The target was the archaeal small ribosomal subunit protein uS5.

Target sequence: MRSAREAGEWTPRTALGRMVLKGDVTTLSEALATNLPLREPEIVDILLPELEDEVLDVNMVQRMTDSGRRVNFAITVVVGNADGFVGLGRARGTEVGPAIRRAIDAAKVKILQVKRGCGSWECGCYRAHTFPVKVTGVSGSVRVTLKPAPQGVGLAVGDVAKSVLRLAGIRDAWGFTQGHTKTTVNYALATFDALRRTARMKVTSSQESKLKIHTGAEKVYVRGGAPPPPGAENPPDADEPPPEAAS

Starting binder: SLFKDLIEYFKKKGKSKTYKKIIKVLEKYEKEIEDSSDDDELLDKLFKELNKELQKLMKKQRKDDDDDDQ

In silico complex, binder last:
Amino acid sequence: MRSAREAGEWTPRTALGRMVLKGDVTTLSEALATNLPLREPEIVDILLPELEDEVLDVNMVQRMTDSGRRVNFAITVVVGNADGFVGLGRARGTEVGPAIRRAIDAAKVKILQVKRGCGSWECGCYRAHTFPVKVTGVSGSVRVTLKPAPQGVGLAVGDVAKSVLRLAGIRDAWGFTQGHTKTTVNYALATFDALRRTARMKVTSSQESKLKIHTGAEKVYVRGGAPPPPGAENPPDADEPPPEAAS
Amino acid sequence: SLFKDLIEYFKKKGKSKTYKKIIKVLEKYEKEIEDSSDDDELLDKLFKELNKELQKLMKKQRKDDDDDDQ
Repeated sequence: MRSAREAGEWTPRTALGRMVLKGDVTTLSEALATNLPLREPEIVDILLPELEDEVLDVNMVQRMTDSGRRVNFAITVVVGNADGFVGLGRARGTEVGPAIRRAIDAAKVKILQVKRGCGSWECGCYRAHTFPVKVTGVSGSVRVTLKPAPQGVGLAVGDVAKSVLRLAGIRDAWGFTQGHTKTTVNYALATFDALRRTARMKVTSSQESKLKIHTGAEKVYVRGGAPPPPGAENPPDADEPPPEAAS
Repeated sequence: SLFKDLIEYFKKKGKSKTYKKIIKVLEKYEKEIEDSSDDDELLDKLFKELNKELQKLMKKQRKDDDDDDQ
């Protein structure tokens, strides 16, 4: 929803955030490698400024409360750079704008560094374009099985999985689903679970070479320029809301 | 306006015929919901209909995006 934030508009609340603001960490891969918690979406805004978002599901219901009638929005969003980083987030709210923003922020703090490879196929492309191995993700009753595919096949999967995998940077895959695929949220979550399992996979050096496994972005964004002025690292006025949010 | 920010989201996403139809559907239902504020059964029906219609159009737009990325 909102544009990437300027570094000077942000007061980091975590050690990782302060490292990013100072310029000690300049790529998202470096940030994730610190093993420090990523809890501030601003870190992703600075280190991956060309992140795309796509709302996958909107559910609207009215509820009767002790205070009267209220509308609840449930929003599911995928974010990604189409090149090795993807996140999936959900949020609820009584106002749709804040709910979308919270869902996007939730997706950013759950961002995955995707493992891609050439799979077991010997297509000769030497690029990481597909899943390294077959994997199954699960959410609720939905199981999503994704398999390596040769260069040129494209995403032979259902439409929700296509959105998630495209933003993750998977160019080729075969896949099928089991369970109640009409549940868009579980379908998206199962697809993301498959990506998470692939990201956590332990690989030997031999496997990495044979499968051409690449982790994260092929074209790495590096935050350029000088660090923000020292005053930007230590703003004391955490209670002061931004004027734009107040209006 | 109940759907103002959602309408703005879809306006920013693109100008396809499907995005324009999503916006028109949101505007239509916003008016119908406002006109029916005292009828809980009708409001439940309207939100269910809107959820279903919106899901169909969003699926159609995802398929259209897929073709454009070819």

All structures and effects on binding described here were computational predictions rather than measurements.

## Variant 1

L2I, D5Q, N51V and R62I gave a large predicted regression from the starting binder, the initial reference. No reliable pose emerged. The binder's Asn51 had hydrogen-bonded to target Asn59 and the Met60 backbone, and its Arg62 had formed a salt bridge with target Asp159. Valine and isoleucine could supply neither interaction, a plausible cause.

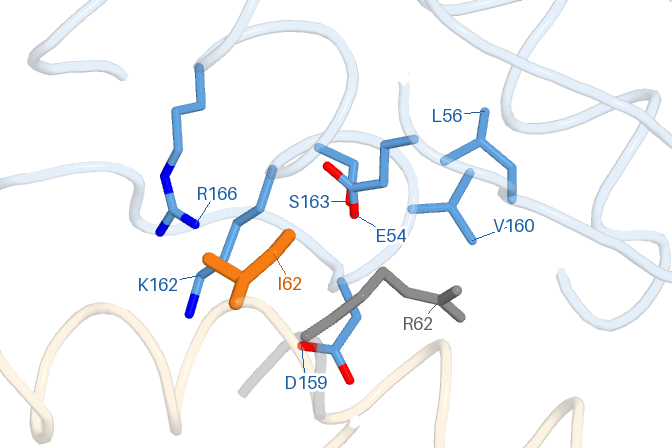
R62I, with the old side chain gray, the new one orange, and target residues including Leu56 and Asp159 blue. Here and below, any dashes link polar atoms that lie close in one sampled model; some don't hold up in repeat predictions, and the text doesn't count them.

## Variant 2

With L2Y, D38N and R62S, the complex was predicted to form less readily. Binder residue 2 moved from target Phe73 to Val71, and Asn38 made no lasting contact. Ser62 rested against target Lys162 but, being short and neutral, reproduced neither arginine's salt bridge nor its hydrogen bond to the target's Leu56 backbone.

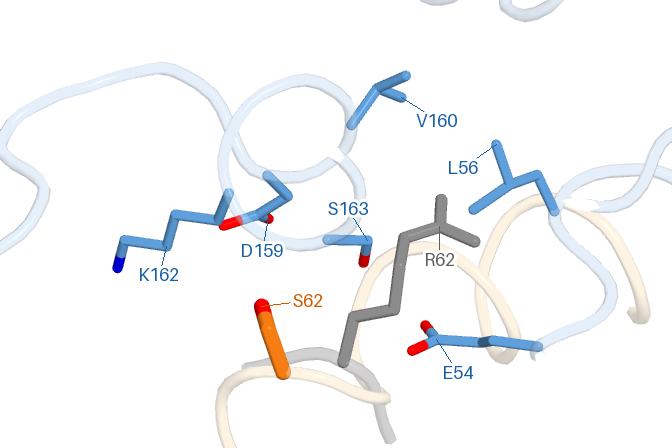
R62S beside target Leu56, Asp159 and Lys162.

## Variant 3

The L2M, D5Y, Y9F and D44N variant looked like a long step backward in the prediction. It could not be placed confidently, leaving only the old contacts as clues. Y9F removed the hydroxyl available for bonding to the target's Val55 backbone, while D5Y put a bulky ring where the binder had met target Gly97.

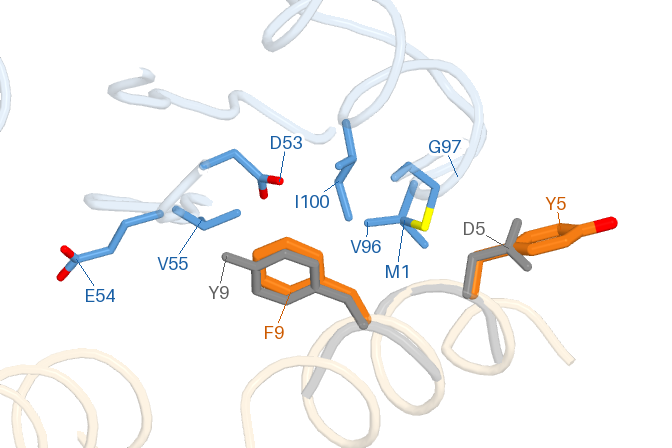
Y9F and D5Y laid onto the reference pose, near target Val55, Val96 and Gly97.

## Variant 4

Y9E, L50I and D69E were computed to be strongly unfavorable, and gave no dependable pose. Binder Tyr9 and Leu50 had lain against target Val55 and Met60, respectively, whereas Asp69 had only grazed the target. Replacing a ring with a carboxylate near the target's acidic Asp53 may have been especially costly.

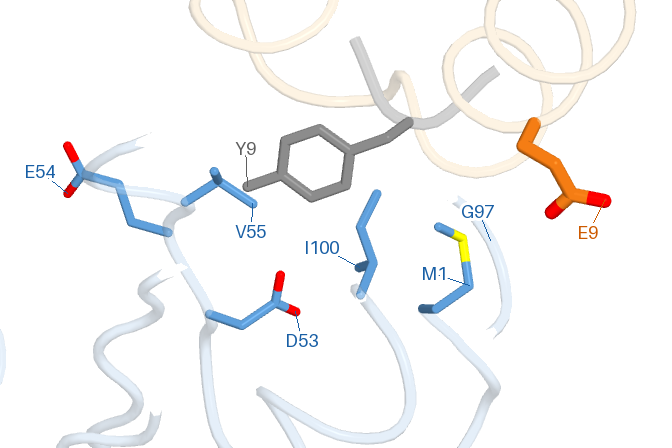
Y9E laid onto the reference pose, near target Asp53, Glu54 and Val55.

## Variant 5

Given L2V, D5Q and R62A, predicted binding dropped steeply. Binder Val2 and Gln5 both reached target Val96, but Ala62 touched target Asp159 without pairing with its charge. The pose shifted, separating binder Phe3 from target Phe73 and binder Leu6 from target Val58. The new contacts apparently could not offset these losses.

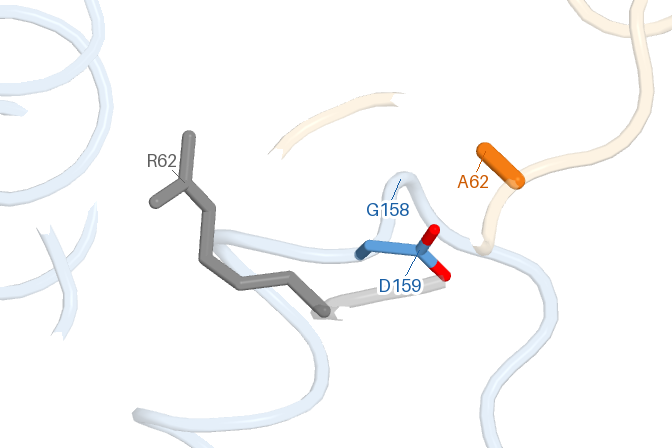
R62A near target Gly158 and Asp159, with the old binder laid onto the new pose.

## Variant 6

Under L2M, D5P and D65I, predicted affinity went up, and this variant became the reference. Binder Met2 stayed against target Phe73, while Pro5 met target Val96 as well as Gly97. Proline, often tolerated in a helix's first turn, may have suited this nonpolar patch better than aspartate. Binder Tyr9 gained hydrogen bonds to target Asp53, although Asp66 lost its salt bridge to target Lys162. Ile65 made no steady contact, and no single swap could be credited.

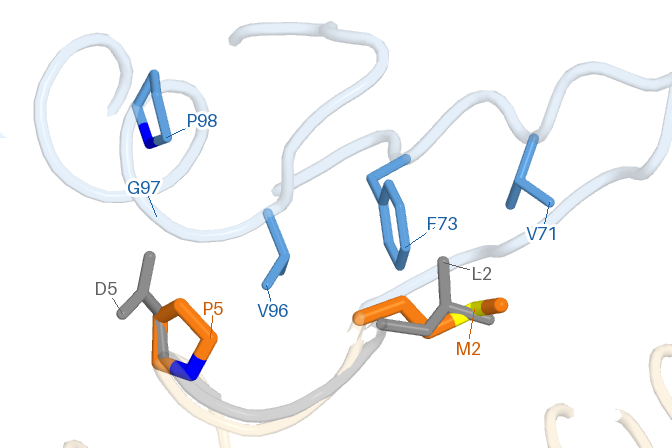
D5P and L2M beside target Phe73, Val96 and Gly97.

## Variant 7

Y9M, K13N and R62N produced a modelled regression from the new reference. Binder Met9 still packed against the target, but positions 9 and 13 both lost their hydrogen bonds to target Asp53. In a shifted pose, binder Asn62 lay against target Tyr187, and the Asp159 salt bridge was gone. Packing seemed a poor substitute for these polar anchors.

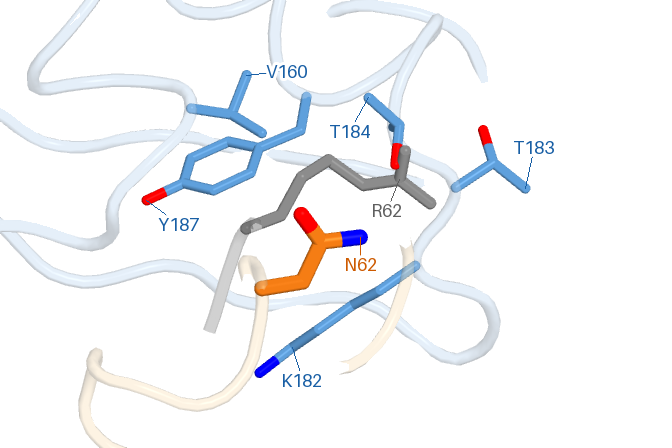
R62N near target Val160 and Tyr187, with the old binder laid onto the new pose.

## Variant 8

With K13N, D38E, M58T and R62N, the complex was expected to form far less readily, and its geometry was uncertain. The binder again gave up Lys13 and Arg62. Its Met58 had covered target Val55, Leu56 and Asp57, and threonine, shorter and less suited to helices, may have compounded the damage.

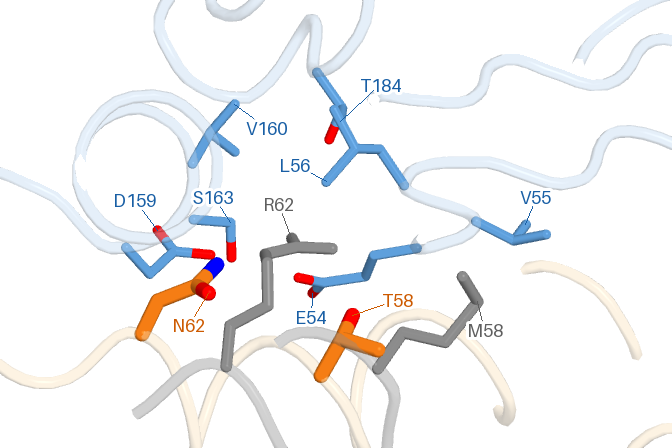
R62N and M58T laid onto the reference pose, near target Val55, Leu56 and Asp159.

## Variant 9

The K12R, K21R, Q55Y and M58L variant looked like an improvement in the prediction and became the reference. Binder Tyr55 settled against target Lys182, whose long aliphatic stem could suit an aromatic ring. Leu58 only brushed the strand that methionine had covered, and neither new arginine engaged the target. The binder's Lys13 and Lys59 gained salt bridges to target Asp53 and Asp159, respectively, so part of the benefit may have been indirect.

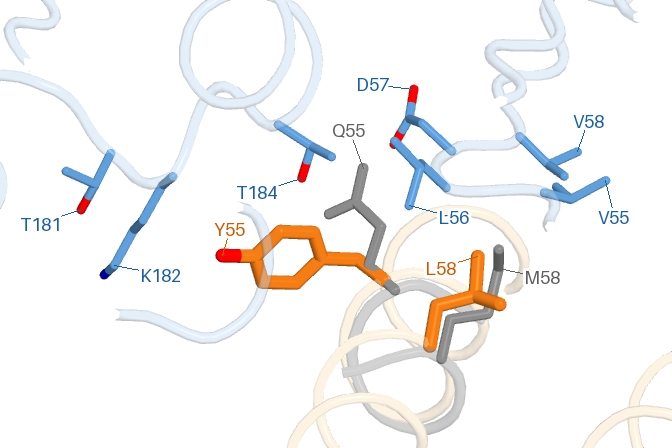
M58L and Q55Y beside target Val55 to Val58 and Lys182.

## Variant 10

L6V, Y19I, L54F and L58I were predicted to be highly unfavorable, with no trustworthy pose. Binder Leu6 had nestled among target Val58, Val96 and Ile100, and binder Leu54 had also met Val58. Shrinking one leucine and enlarging the other may have spoiled this hydrophobic fit.

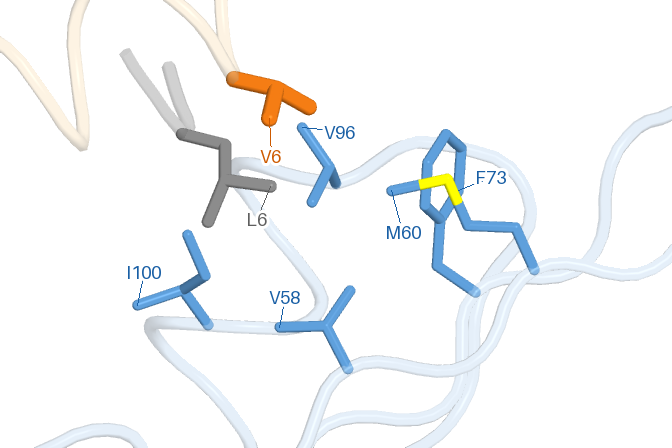
L6V laid onto the reference pose, near target Val58, Val96 and Ile100.

## Variant 11

Given E34D, S37G, D38G and Q61L, computed binding stayed about level, and the reference was retained. Of these binder residues, only Ser37 had made a steady contact, a backbone hydrogen bond to target Arg69. Both that bond and binder Leu43's contact with Arg69 disappeared, suggesting that they contributed little.

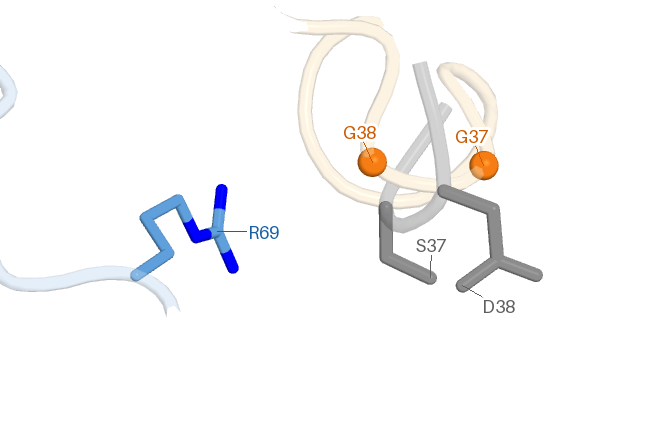
S37G and D38G beside target Arg69.

## Variant 12

Under Y9R, Y19R, K59R and D66H, modelled affinity went down. Binder Arg9 formed a salt bridge with target Asp53 but lacked tyrosine's hydrogen bonds to the target backbone. Arg59 scarcely reached target Asp159, and His66 traded a salt bridge with target Lys162, present again in the reference, for contact with Arg166. One new charge pair apparently did not repay these losses.

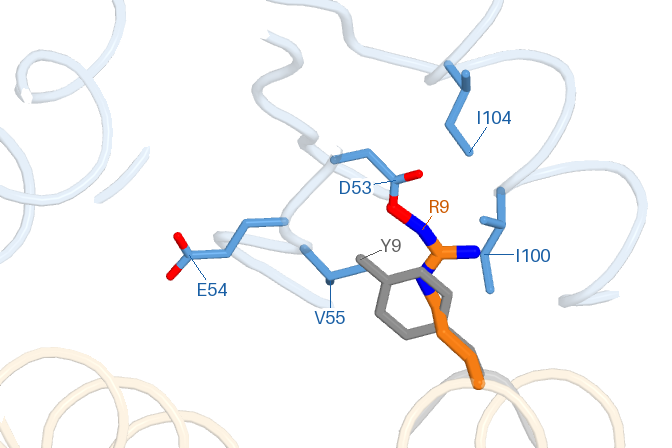
Y9R beside target Asp53, Val55 and Ile100.

## Variant 13

The M2I, F3L and P5V variant looked like a step backward in the calculation. Binder Val5 kept proline's contacts, but Ile2 moved to target Val71 and Leu3 only skimmed target Met60. Neither residue now packed against target Phe73, and losing cover over that aromatic ring was a likely cost.

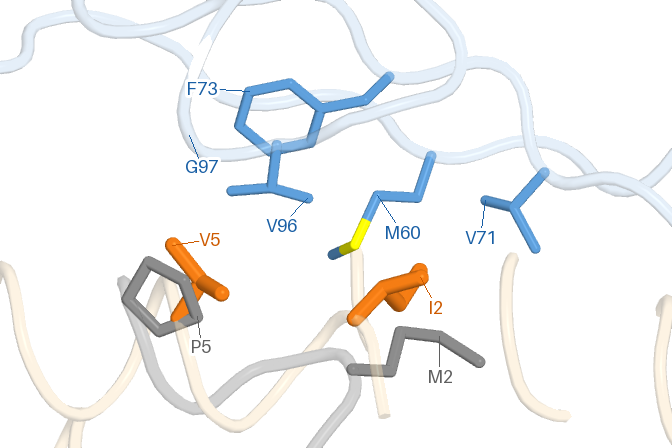
P5V and M2I beside target Val71, Phe73 and Val96.

## Variant 14

I23V, S37G, E41D and Y55K had essentially no predicted effect and were not carried forward. Binder Lys55 hydrogen-bonded to the backbone of target Lys182, perhaps compensating for the lost ring, and Gly37 this time kept the bond to target Arg69. Binder Phe10 gained contact with target Val55, while Lys59 lost its salt bridge.

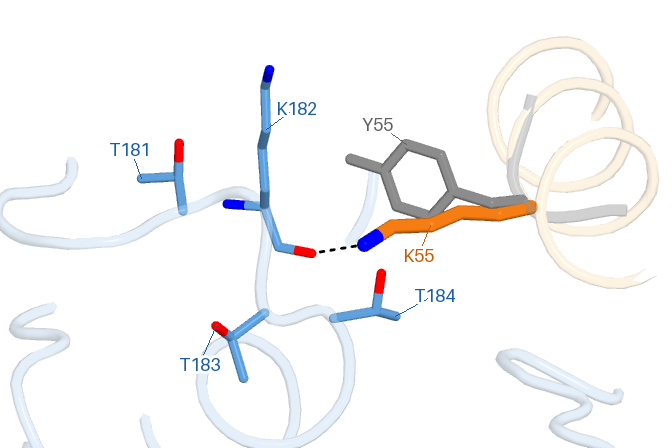
Y55K beside target Thr181 to Thr184, including Lys182.

## Variant 15

Given K13L, Y19D, L43Y and N51D, predicted binding fell sharply, and no convincing pose remained. K13L removed the binder's charged partner for target Asp53, and L43Y added bulk near target Gln62. N51D removed the amide's hydrogen-bond donor opposite target Asn59 and Met60. Any of these could have contributed.

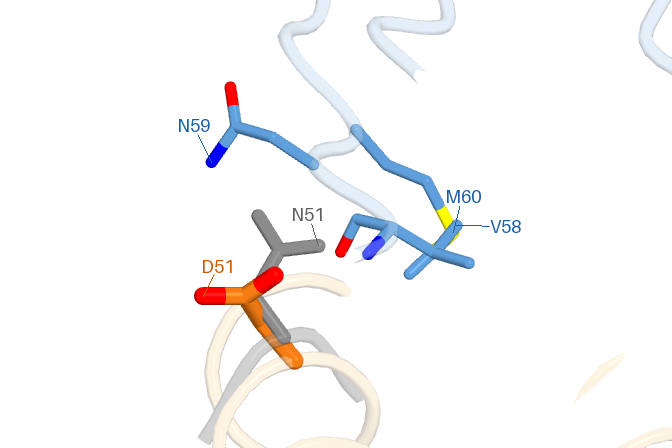
N51D beside target Val58, Asn59 and Met60.

## What the predictions favored

The best design was variant 9, which carried L2M, D5P and D65I together with K12R, K21R, Q55Y and M58L.

Final binder: SMFKPLIEYFKRKGKSKTYKRIIKVLEKYEKEIEDSSDDDELLDKLFKELNKELYKLLKKQRKDIDDDDQ

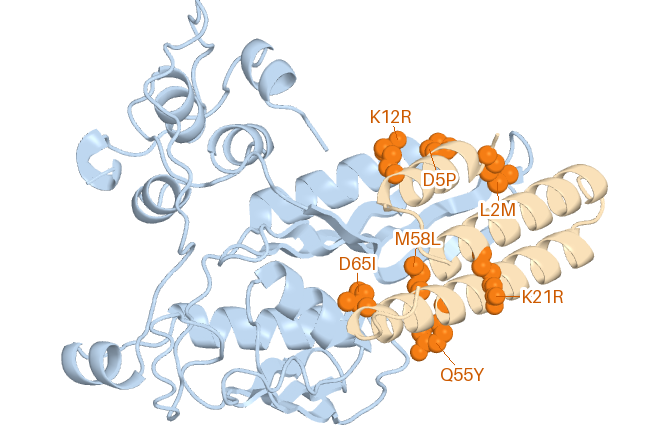
The final complex, with the target pale blue, the binder pale orange, and side chains that differ from the start as orange spheres.

Because swaps always came in groups, individual preferences remained inferences. The predictions favored nonpolar cover for the target's Val58, Met60, Phe73, Val96 and Ile100. The binder supplied it with flexible Met2, compact Pro5, aromatic Phe3 and Phe47, and leucines at 6, 50 and 54.

Around that core, they favored polar anchors on the binder: Tyr9 and positively charged Lys13 for target Asp53, the Asn51 amide for target Asn59 and the Met60 backbone, and long, cationic Arg62 for target Asp159 and the Leu56 backbone. Binder position 55 accepted tyrosine or lysine, and the loop at 37 and 38 tolerated glycine.

The changes to avoid were those that uncovered target Phe73, reshaped the binder's core leucines or removed its polar anchors. Every variant that replaced Tyr9, Lys13, Asn51 or Arg62 was predicted to bind less well.